Client: What is the target, and how does the starting design sit on it?

Consultant: It is the divalent-cation tolerance protein CutA from Nitrososphaerota, and the binder is a nanobody. All structures and outcomes here are computed predictions, untested by experiment.

Target: MSKAKAVIVVSTFSTEESAAEIGKKLVEKGLCACVNFTKIRSIYSWKGRVEDQPEYIAFFKVAKGSAKALKEELARVHPYDVPEIVEIKMSDVSKPYLSWLVDAESAHRVAKKRDHPSKR

Starting design: QVQLQESGGGLVQPGGSLRLSCAASGRTVSEYIVSWFRQAPGKEREFVAVANWKKGSTFYADSVQGRFTVSRDDAKNTVYLQMNSLKPEDTAVYYCAIQELRPFAAGPIYWGQGTQVTVSA

Backbone model:
């Protein structure tokens, strides 16, 4: 069977609205097949204090071969200074889902002659 | 802590322009992520734009791309939203929001009280 692989790229956003708009743009560019996101609480230490802040965690599902391009564009548009951008391997993906994921990305790129949507 | 004061809203004809201002006290605007949101009556709040000047990035919603521009005046500690080619669908209460810059993590978000923009004949 195919050696195709997929990964999850994880990032966090401060508002639901920014996660949704950025996520939509990245899917429209064919840089990932889909994104899911949900509200979370982020607990961390900052300047001697423990913070507890709402965030939105996003899971971008992307073919392995597209992950670098996704991460680069995400870093470029992301509102945070040094955003969390983490790649997680999918050690096992059902074949129908993997096939859909690869096809979904390709469908968006067909109209755009090239590998990546136009950038400036 | 941090207080935001929006201004510059008003009534404008379609095709017109407005510049919204968001004056911050307590922190310099160059040290935060600055966002603009809007909410029309009966609709959910909508993302408009975000700027991180330390990183040198901006991002705009598709609905305003090419028509709206975020800028700042460091001397006045003020952020601006220049709104050109206004359409009736841009009618909303506009909010600025700022968030402290932190590595890899969200700090608290501070919201302004909003300023009304009405685009109609």
């Amino acid at each position: 069977m195919s050696k195709a692989k997929a990964v999850i790229v994880v990032s966090t956003f401060s508002t639901e609205e920014s996660a949704a708009e950025i996520g939509k743009k990245l899917v429209e560019k064919g840089l990932c097949a889909c994104v899911n996101f949900t509200k979370i609480r982020s607990i961390y230490s900052w300047k001697g204090r423990v913070e507890d802040q709402p965030e939105y965690i996003a899971f971008f599902k992307v073919a392995k071969g597209s992950a670098k391009a996704l991460k680069e564009e995400l870093a470029r548009v992301h509102p945070y200074d040094v955003p969390e951008i983490v790649e997680i391997k999918m050690s096992d993906v059902s074949k129908p889902y993997l096939s859909w994921l690869v096809d979904a990305e390709s469908a968006h790129r067909v109209a755009k002659k090239r590998d990546h949507p136009s950038k400036r | 802590q941090v207080q935001l004061q929006e201004s510059g809203g008003g009534l404008v004809q379609p095709g017109g322009s407005l510049r919204l201002s968001c004056a911050a006290s307590g922190r310099t605007v160059s040290e935060y992520i600055v966002s603009w949101f809007r909410q029309a009556p009966g609709k959910e709040r909508e993302f408009v734009a975000v700027a991180n000047w330390k990183k040198g990035s901006t991002f705009y919603a598709d609905s305003v791309q090419g028509r709206f521009t975020v800028s700042r005046d460091d001397a006045k500690n003020t952020v601006y939203l220049q709104m050109n080619s206004l359409k009736p669908e841009d009618t909303a209460v506009y909010y600025c929001a700022i968030q402290e810059l932190r590595p890899f993590a969200a700090g608290p978000i501070y919201w302004g009280q909003g300023t009304q923009v009405t685009v109609s004949a």

Numbering is sequential along each chain. The nanobody's framework lies against a target helix, with F47 covering that helix's E17, S18 and E21. CDR2 meets the target's stretch from A75 to D81, while CDR3 reaches its strand residues Y44, W46, E51 and E55. Each design is compared with the reference, the best so far, initially this one.

Client: What happens with K55S, S57L and R102H?

Consultant: The design scores below the reference and has no reliable placement. In the reference, K55 hydrogen bonds to the target backbone at A75, H78 and Y80, and R102 forms a salt bridge with the target's E51. Shorter side chains may not reach those partners, though no swap is isolated.

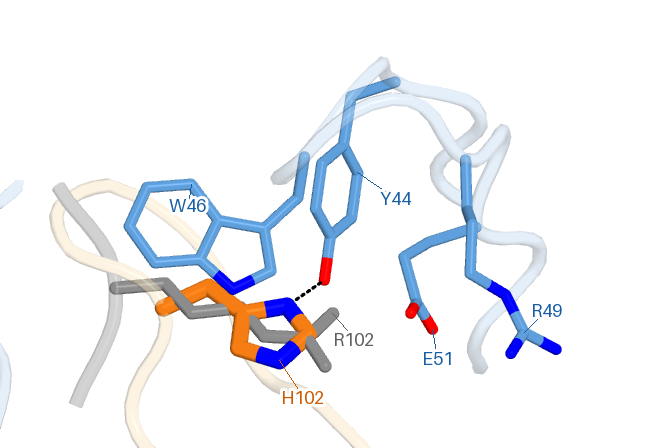
R102H beside the target's Y44, W46, R49 and E51, with the old side chain gray, the new one orange and target residues blue. Only one of the repeated predictions is pictured each time, with dashes for its possible hydrogen bonds; some don't hold up in repeat predictions, and the text doesn't count them.

Client: And N52V, E100D and P103A?

Consultant: They are disfavored by the calculation, and the pose is again uncertain. Valine cannot supply N52's side-chain hydrogen bond to the target's P79 backbone, and alanine removes the proline ring resting on its W46. Either could matter; E100 only grazes the target.

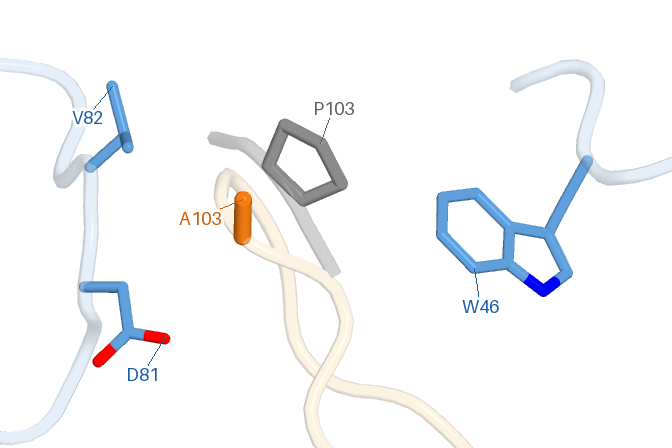
P103A with the target's W46, D81 and V82.

Client: What about E100Q alone?

Consultant: It scores level with the reference, which stays. The glutamate brushes the target's W46 and the glutamine has no lasting contact, so this charge seems to contribute little here.

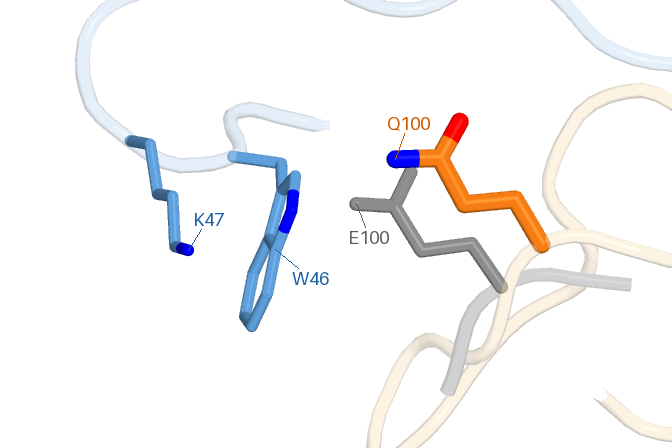
E100Q near the target's W46 and K47.

Client: Does A105I change anything?

Consultant: Predicted affinity is essentially unchanged, so it is not kept. Isoleucine retains alanine's contact with the target's Y44 and adds S42, while the binder's R102 stops packing against E51. There appears to be room, but little reward for hydrophobic bulk.

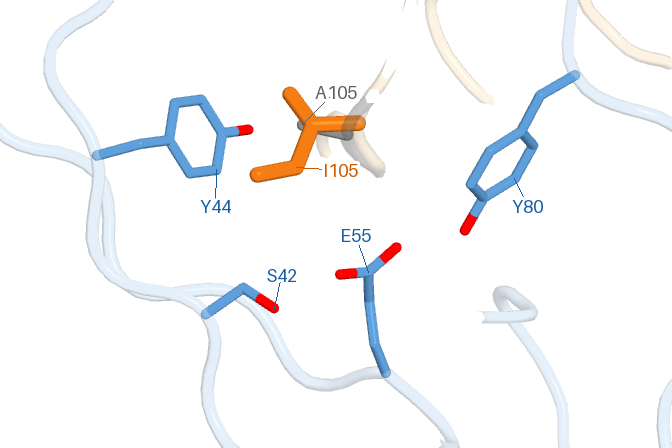
A105I among the target's S42, Y44, E55 and Y80.

Client: How do K54R, F59I, F104I and P108G fare?

Consultant: They tie in silico, and the reference stands. R54 preserves the salt bridge to the target's D81, and I104 packs more closely on its V82. I59 keeps the target's K25 and V77 but gives up E21 and I22, while G108 loosens contact with its Q53. Gains and losses may cancel.

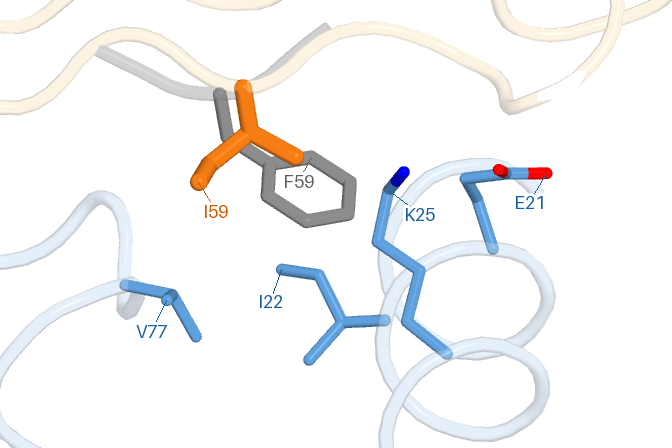
F59I facing the target's E21, I22, K25 and V77.

Client: What does G107R do?

Consultant: The calculation shows no preference, so glycine stays. Where glycine skims the surface, arginine hydrogen bonds to the target backbone at S14 and P54. However, the binder's R102 and A106 lose their hydrogen bonds to the target's Y44, which may offset that gain.

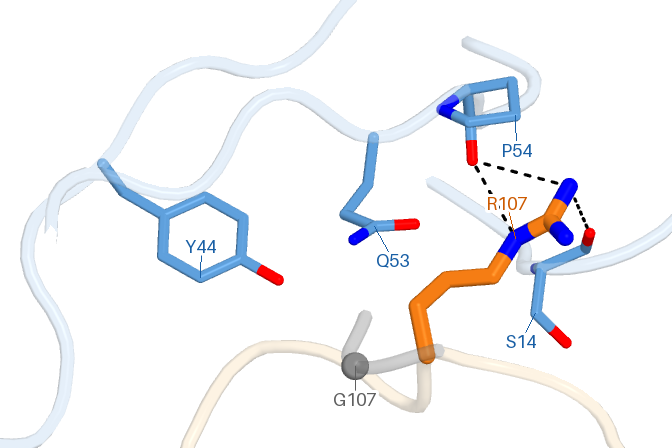
G107R with the target's S14, Y44, Q53 and P54.

Client: And V34T, S57T, Q99E and A105R together?

Consultant: This design outperforms the reference in silico and replaces it. R105 still lies against the target's Y44 and adds salt bridges to its E55 and E84. E99 keeps the hydrogen bond to the target's S14, and the threonines make little or no contact, though K54's salt bridge drops out. Putting a positive charge between acidic residues is a plausible benefit, but it is not tested alone.

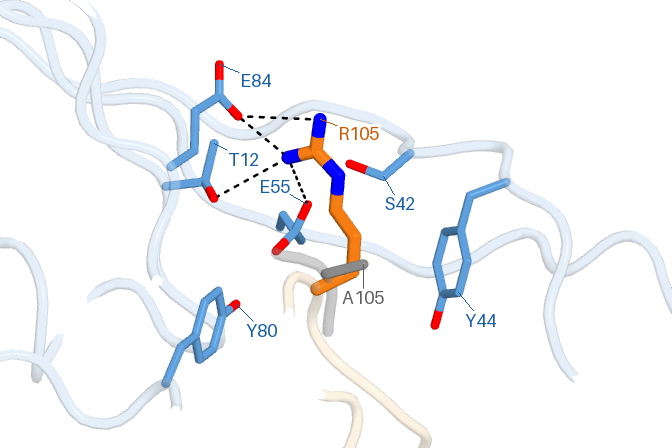
A105R amid the target's T12, S42, Y44, E55, Y80 and E84.

Client: What about L101S?

Consultant: It is expected to enhance affinity and is carried forward. In the current reference, leucine only brushes the target's W46 and D81, whereas serine hydrogen bonds to D81. A small hydroxyl probably suits that acidic neighbor better than a greasy side chain.

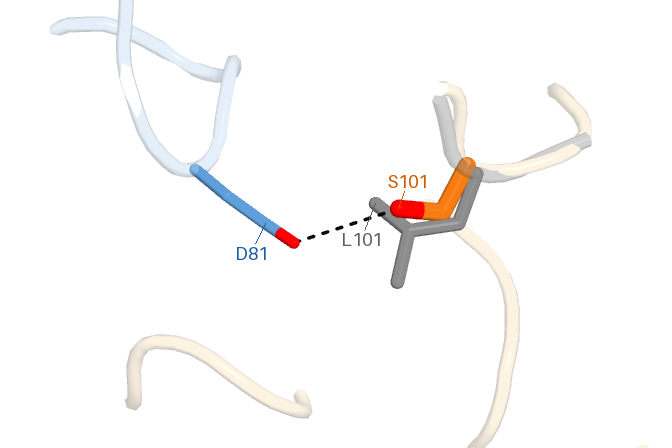
L101S next to the target's D81.

Client: How about K54R, F104G and P108E?

Consultant: The modelled interface improves, making this the new reference. F104's packing on the target's V82 gives way to hydrogen bonds from the glycine backbone to T12 and V82, suggesting that the loop settles closer. R54 both packs against and pairs with the target's D81, and the binder's E100 gains a salt bridge to K47. E108 hardly reaches the target. The credit belongs to the set.

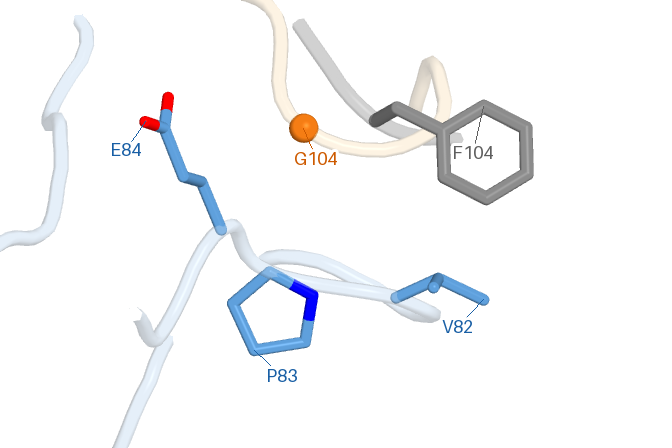
F104G beside the target's V82, P83 and E84.

Client: What happens with G107L?

Consultant: It scores far below the reference. Leucine finds no steady partner, the binder's E100 loses the target's W46 and K47, and R102 stops packing on its Y44. The side chain seems to disturb the surrounding loop.

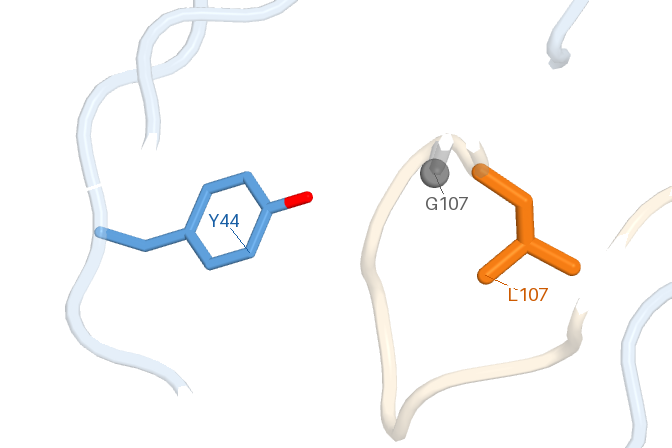
G107L near the target's Y44.

Client: And G104I?

Consultant: That swap is disfavored by the calculation. Isoleucine packs on the target's V82 but forfeits glycine's backbone hydrogen bonds to T12 and V82, even though the binder's P103 picks up a bond to V82. This single change supports the idea that close backbone approach is worth more here than hydrophobic packing.

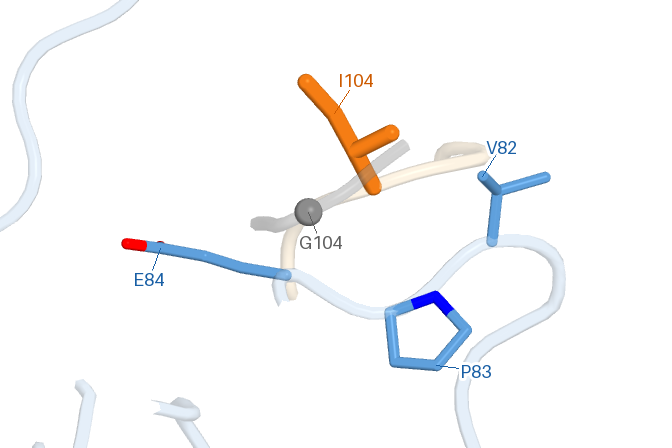
G104I against the target's V82, P83 and E84.

Client: What do N52R, F59Y and G104D give?

Consultant: The modelled interface deteriorates sharply. R52 trades asparagine's hydrogen bonds with the target's P79 and D81 for bonds to its R76 and H78 backbone, and the binder's K55 loses its own bond to H78. Y59 drops the target's E21 and I22. D104 loses glycine's backbone bonds and brings negative charge near the target's E84. Any of these could contribute.

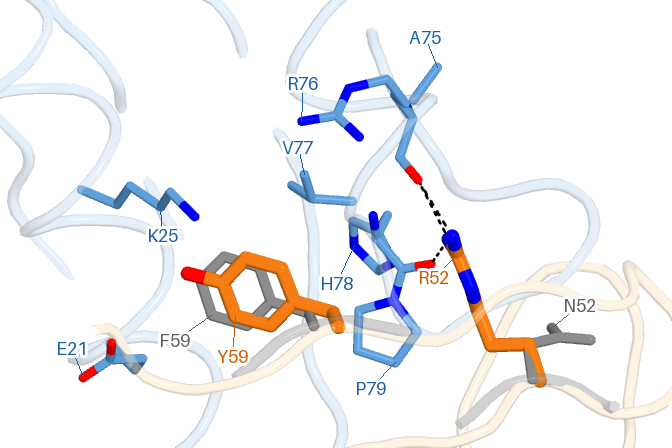
N52R and F59Y with the target's E21, K25 and A75 through P79.

Client: What about E99Y, E100F and R105Y?

Consultant: The result is about even, and none is adopted. Y99 keeps the hydrogen bond to the target's S14 and adds packing on Y80, while Y105 lies against its S42 and Y44. Salt bridges to the target's K47 and E84 disappear, and F100 finds no stable contact. Aromatic packing may compensate, so those charge pairs look replaceable.

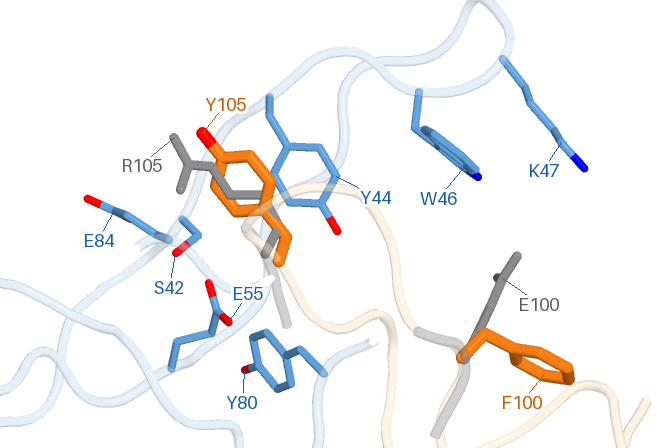
R105Y and E100F with the target's S42, Y44, W46, K47, E55, Y80 and E84.

Client: And F59Y, R102Q and I109L?

Consultant: These are expected to reduce affinity greatly. Q102 still rests on the target's Y44 and W46 but lacks arginine's hydrogen bond to Y44 and salt bridge to E51. Y59 loses the target's K25, and L109 loosens contact with its S14. The missing charge is a reasonable suspect, though the swaps cannot be separated.

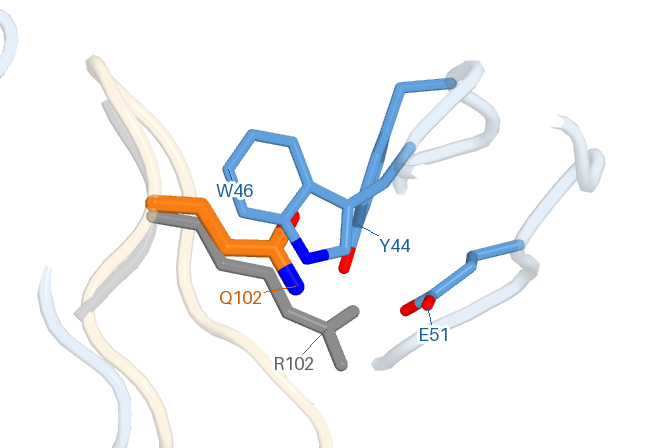
R102Q beside the target's Y44, W46 and E51.

Client: How does G107R do on the current reference?

Consultant: It underperforms by a wide margin in silico. Arginine now sits near the target's R49, a like charge, without the backbone bonds it made earlier. As with leucine, the binder's E100 and R102 lose contacts. Since this swap is neutral in the starting design, the remodelled loop may have become more dependent on glycine.

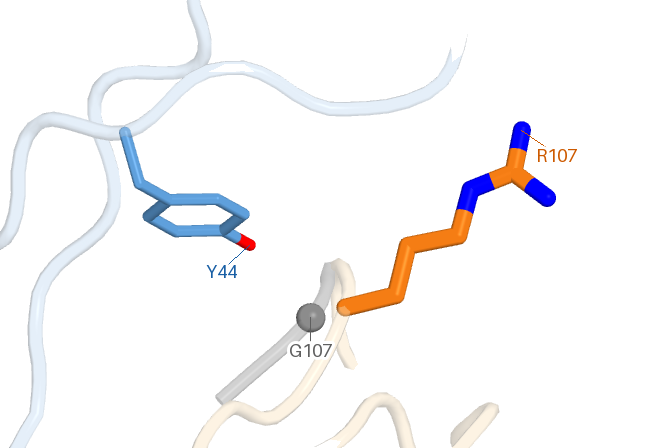
G107R close to the target's Y44.

Client: What about N52K, R102I, G107I and E108W?

Consultant: The calculation strongly disfavors them. K52 bonds to the target backbone at A75 and H78, while the binder's K55 loses A75 and R54 loses D81, suggesting that the lysine intrudes on its neighbors. I102 retains only packing on the target's W46. I107 gains contact with its Y44 and W46, and W108 has no steady partner, so the added bulk apparently fails to compensate.

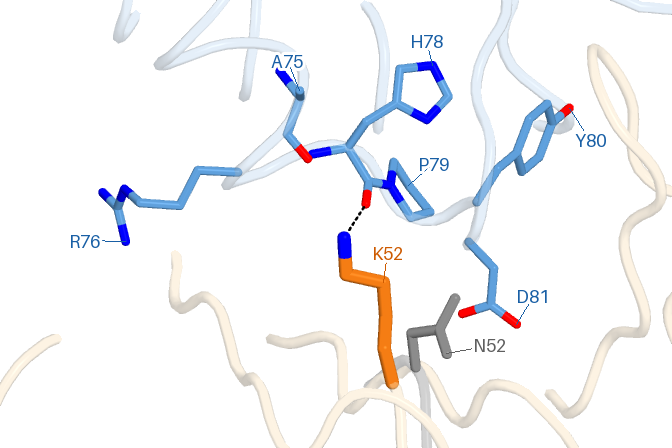
N52K with the target's A75, R76 and H78 through D81.

Client: And V50T, R102K and G104D?

Consultant: The design scores below the reference. K102 reproduces arginine's contacts, including the salt bridge to the target's E51. The likelier costs are T50, which loses valine's packing on the target's P79, and D104, which again lacks glycine's backbone bonds.

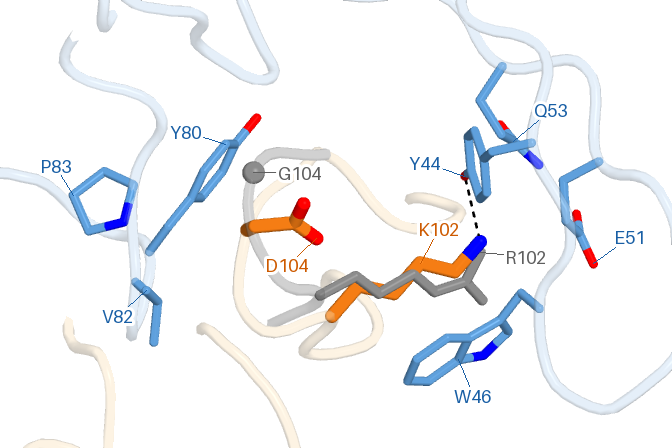
R102K and G104D with the target's Y44, W46, E51, Q53, Y80, V82 and P83.

Client: What happens with N52G, T57S, G107R and I109F?

Consultant: Predicted affinity falls steeply, and no trustworthy pose emerges. Glycine removes the side chain that bonds to the target's P79 and D81, and G107R is already costly alone on this reference. Without a pose, the contacts cannot explain more.

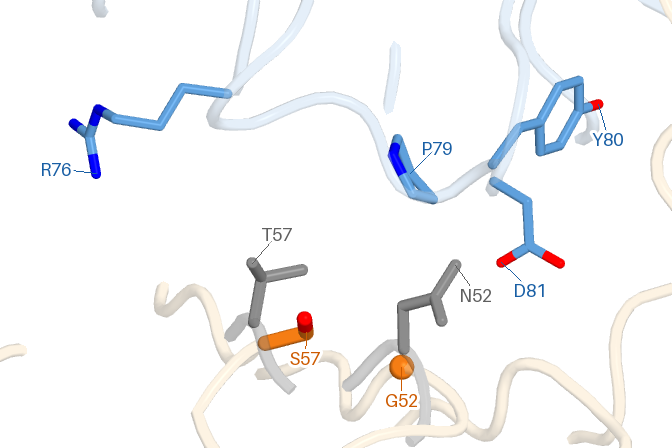
N52G and T57S laid onto the earlier design's pose, beside the target's R76, P79, Y80 and D81.

Client: Which design is best overall?

Consultant: The one carrying V34T, K54R, S57T, Q99E, L101S, F104G, A105R and P108E. It scores far above the start, with a confidently predicted interface.

Final design: QVQLQESGGGLVQPGGSLRLSCAASGRTVSEYITSWFRQAPGKEREFVAVANWRKGTTFYADSVQGRFTVSRDDAKNTVYLQMNSLKPEDTAVYYCAIEESRPGRAGEIYWGQGTQVTVSA

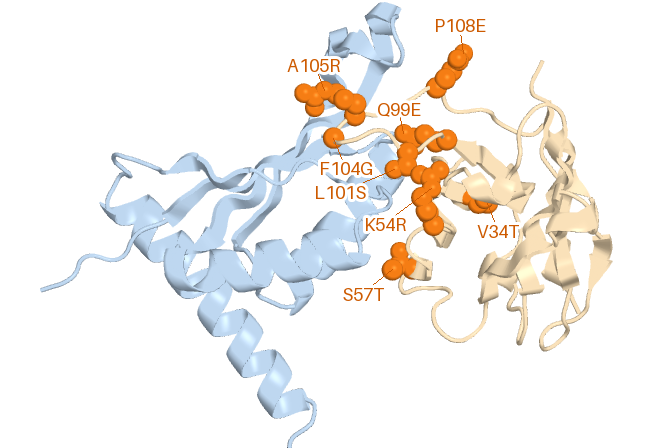
The final complex, with the target pale blue, the binder pale orange and side chains that differ from the start as orange spheres.

Client: So what does this target want from a binder?

Consultant: The predictions favor polar partners around the target's D81: a small hydroxyl at binder position 101, asparagine at 52 and a positive side chain at 54, with K55 bonding to the nearby target backbone. In CDR3 they favor glycine at 104, letting the backbone approach the target's T12 and V82, and a long positive side chain at 102 that lies on its Y44 and W46 and reaches E51. Arginine at 105 suits the acidic patch, though tyrosine is tolerated alongside other swaps. The binder's I33, V50, F47 and F59 supply hydrophobic packing on the target's P79 and adjoining helices.

They disfavor bulk at 107 in the remodelled loop, and isoleucine or aspartate at 104. Every design that replaces N52, removes the charge at 102 or puts tyrosine at 59 also scores lower, but those swaps always come with others, so that warning is less certain.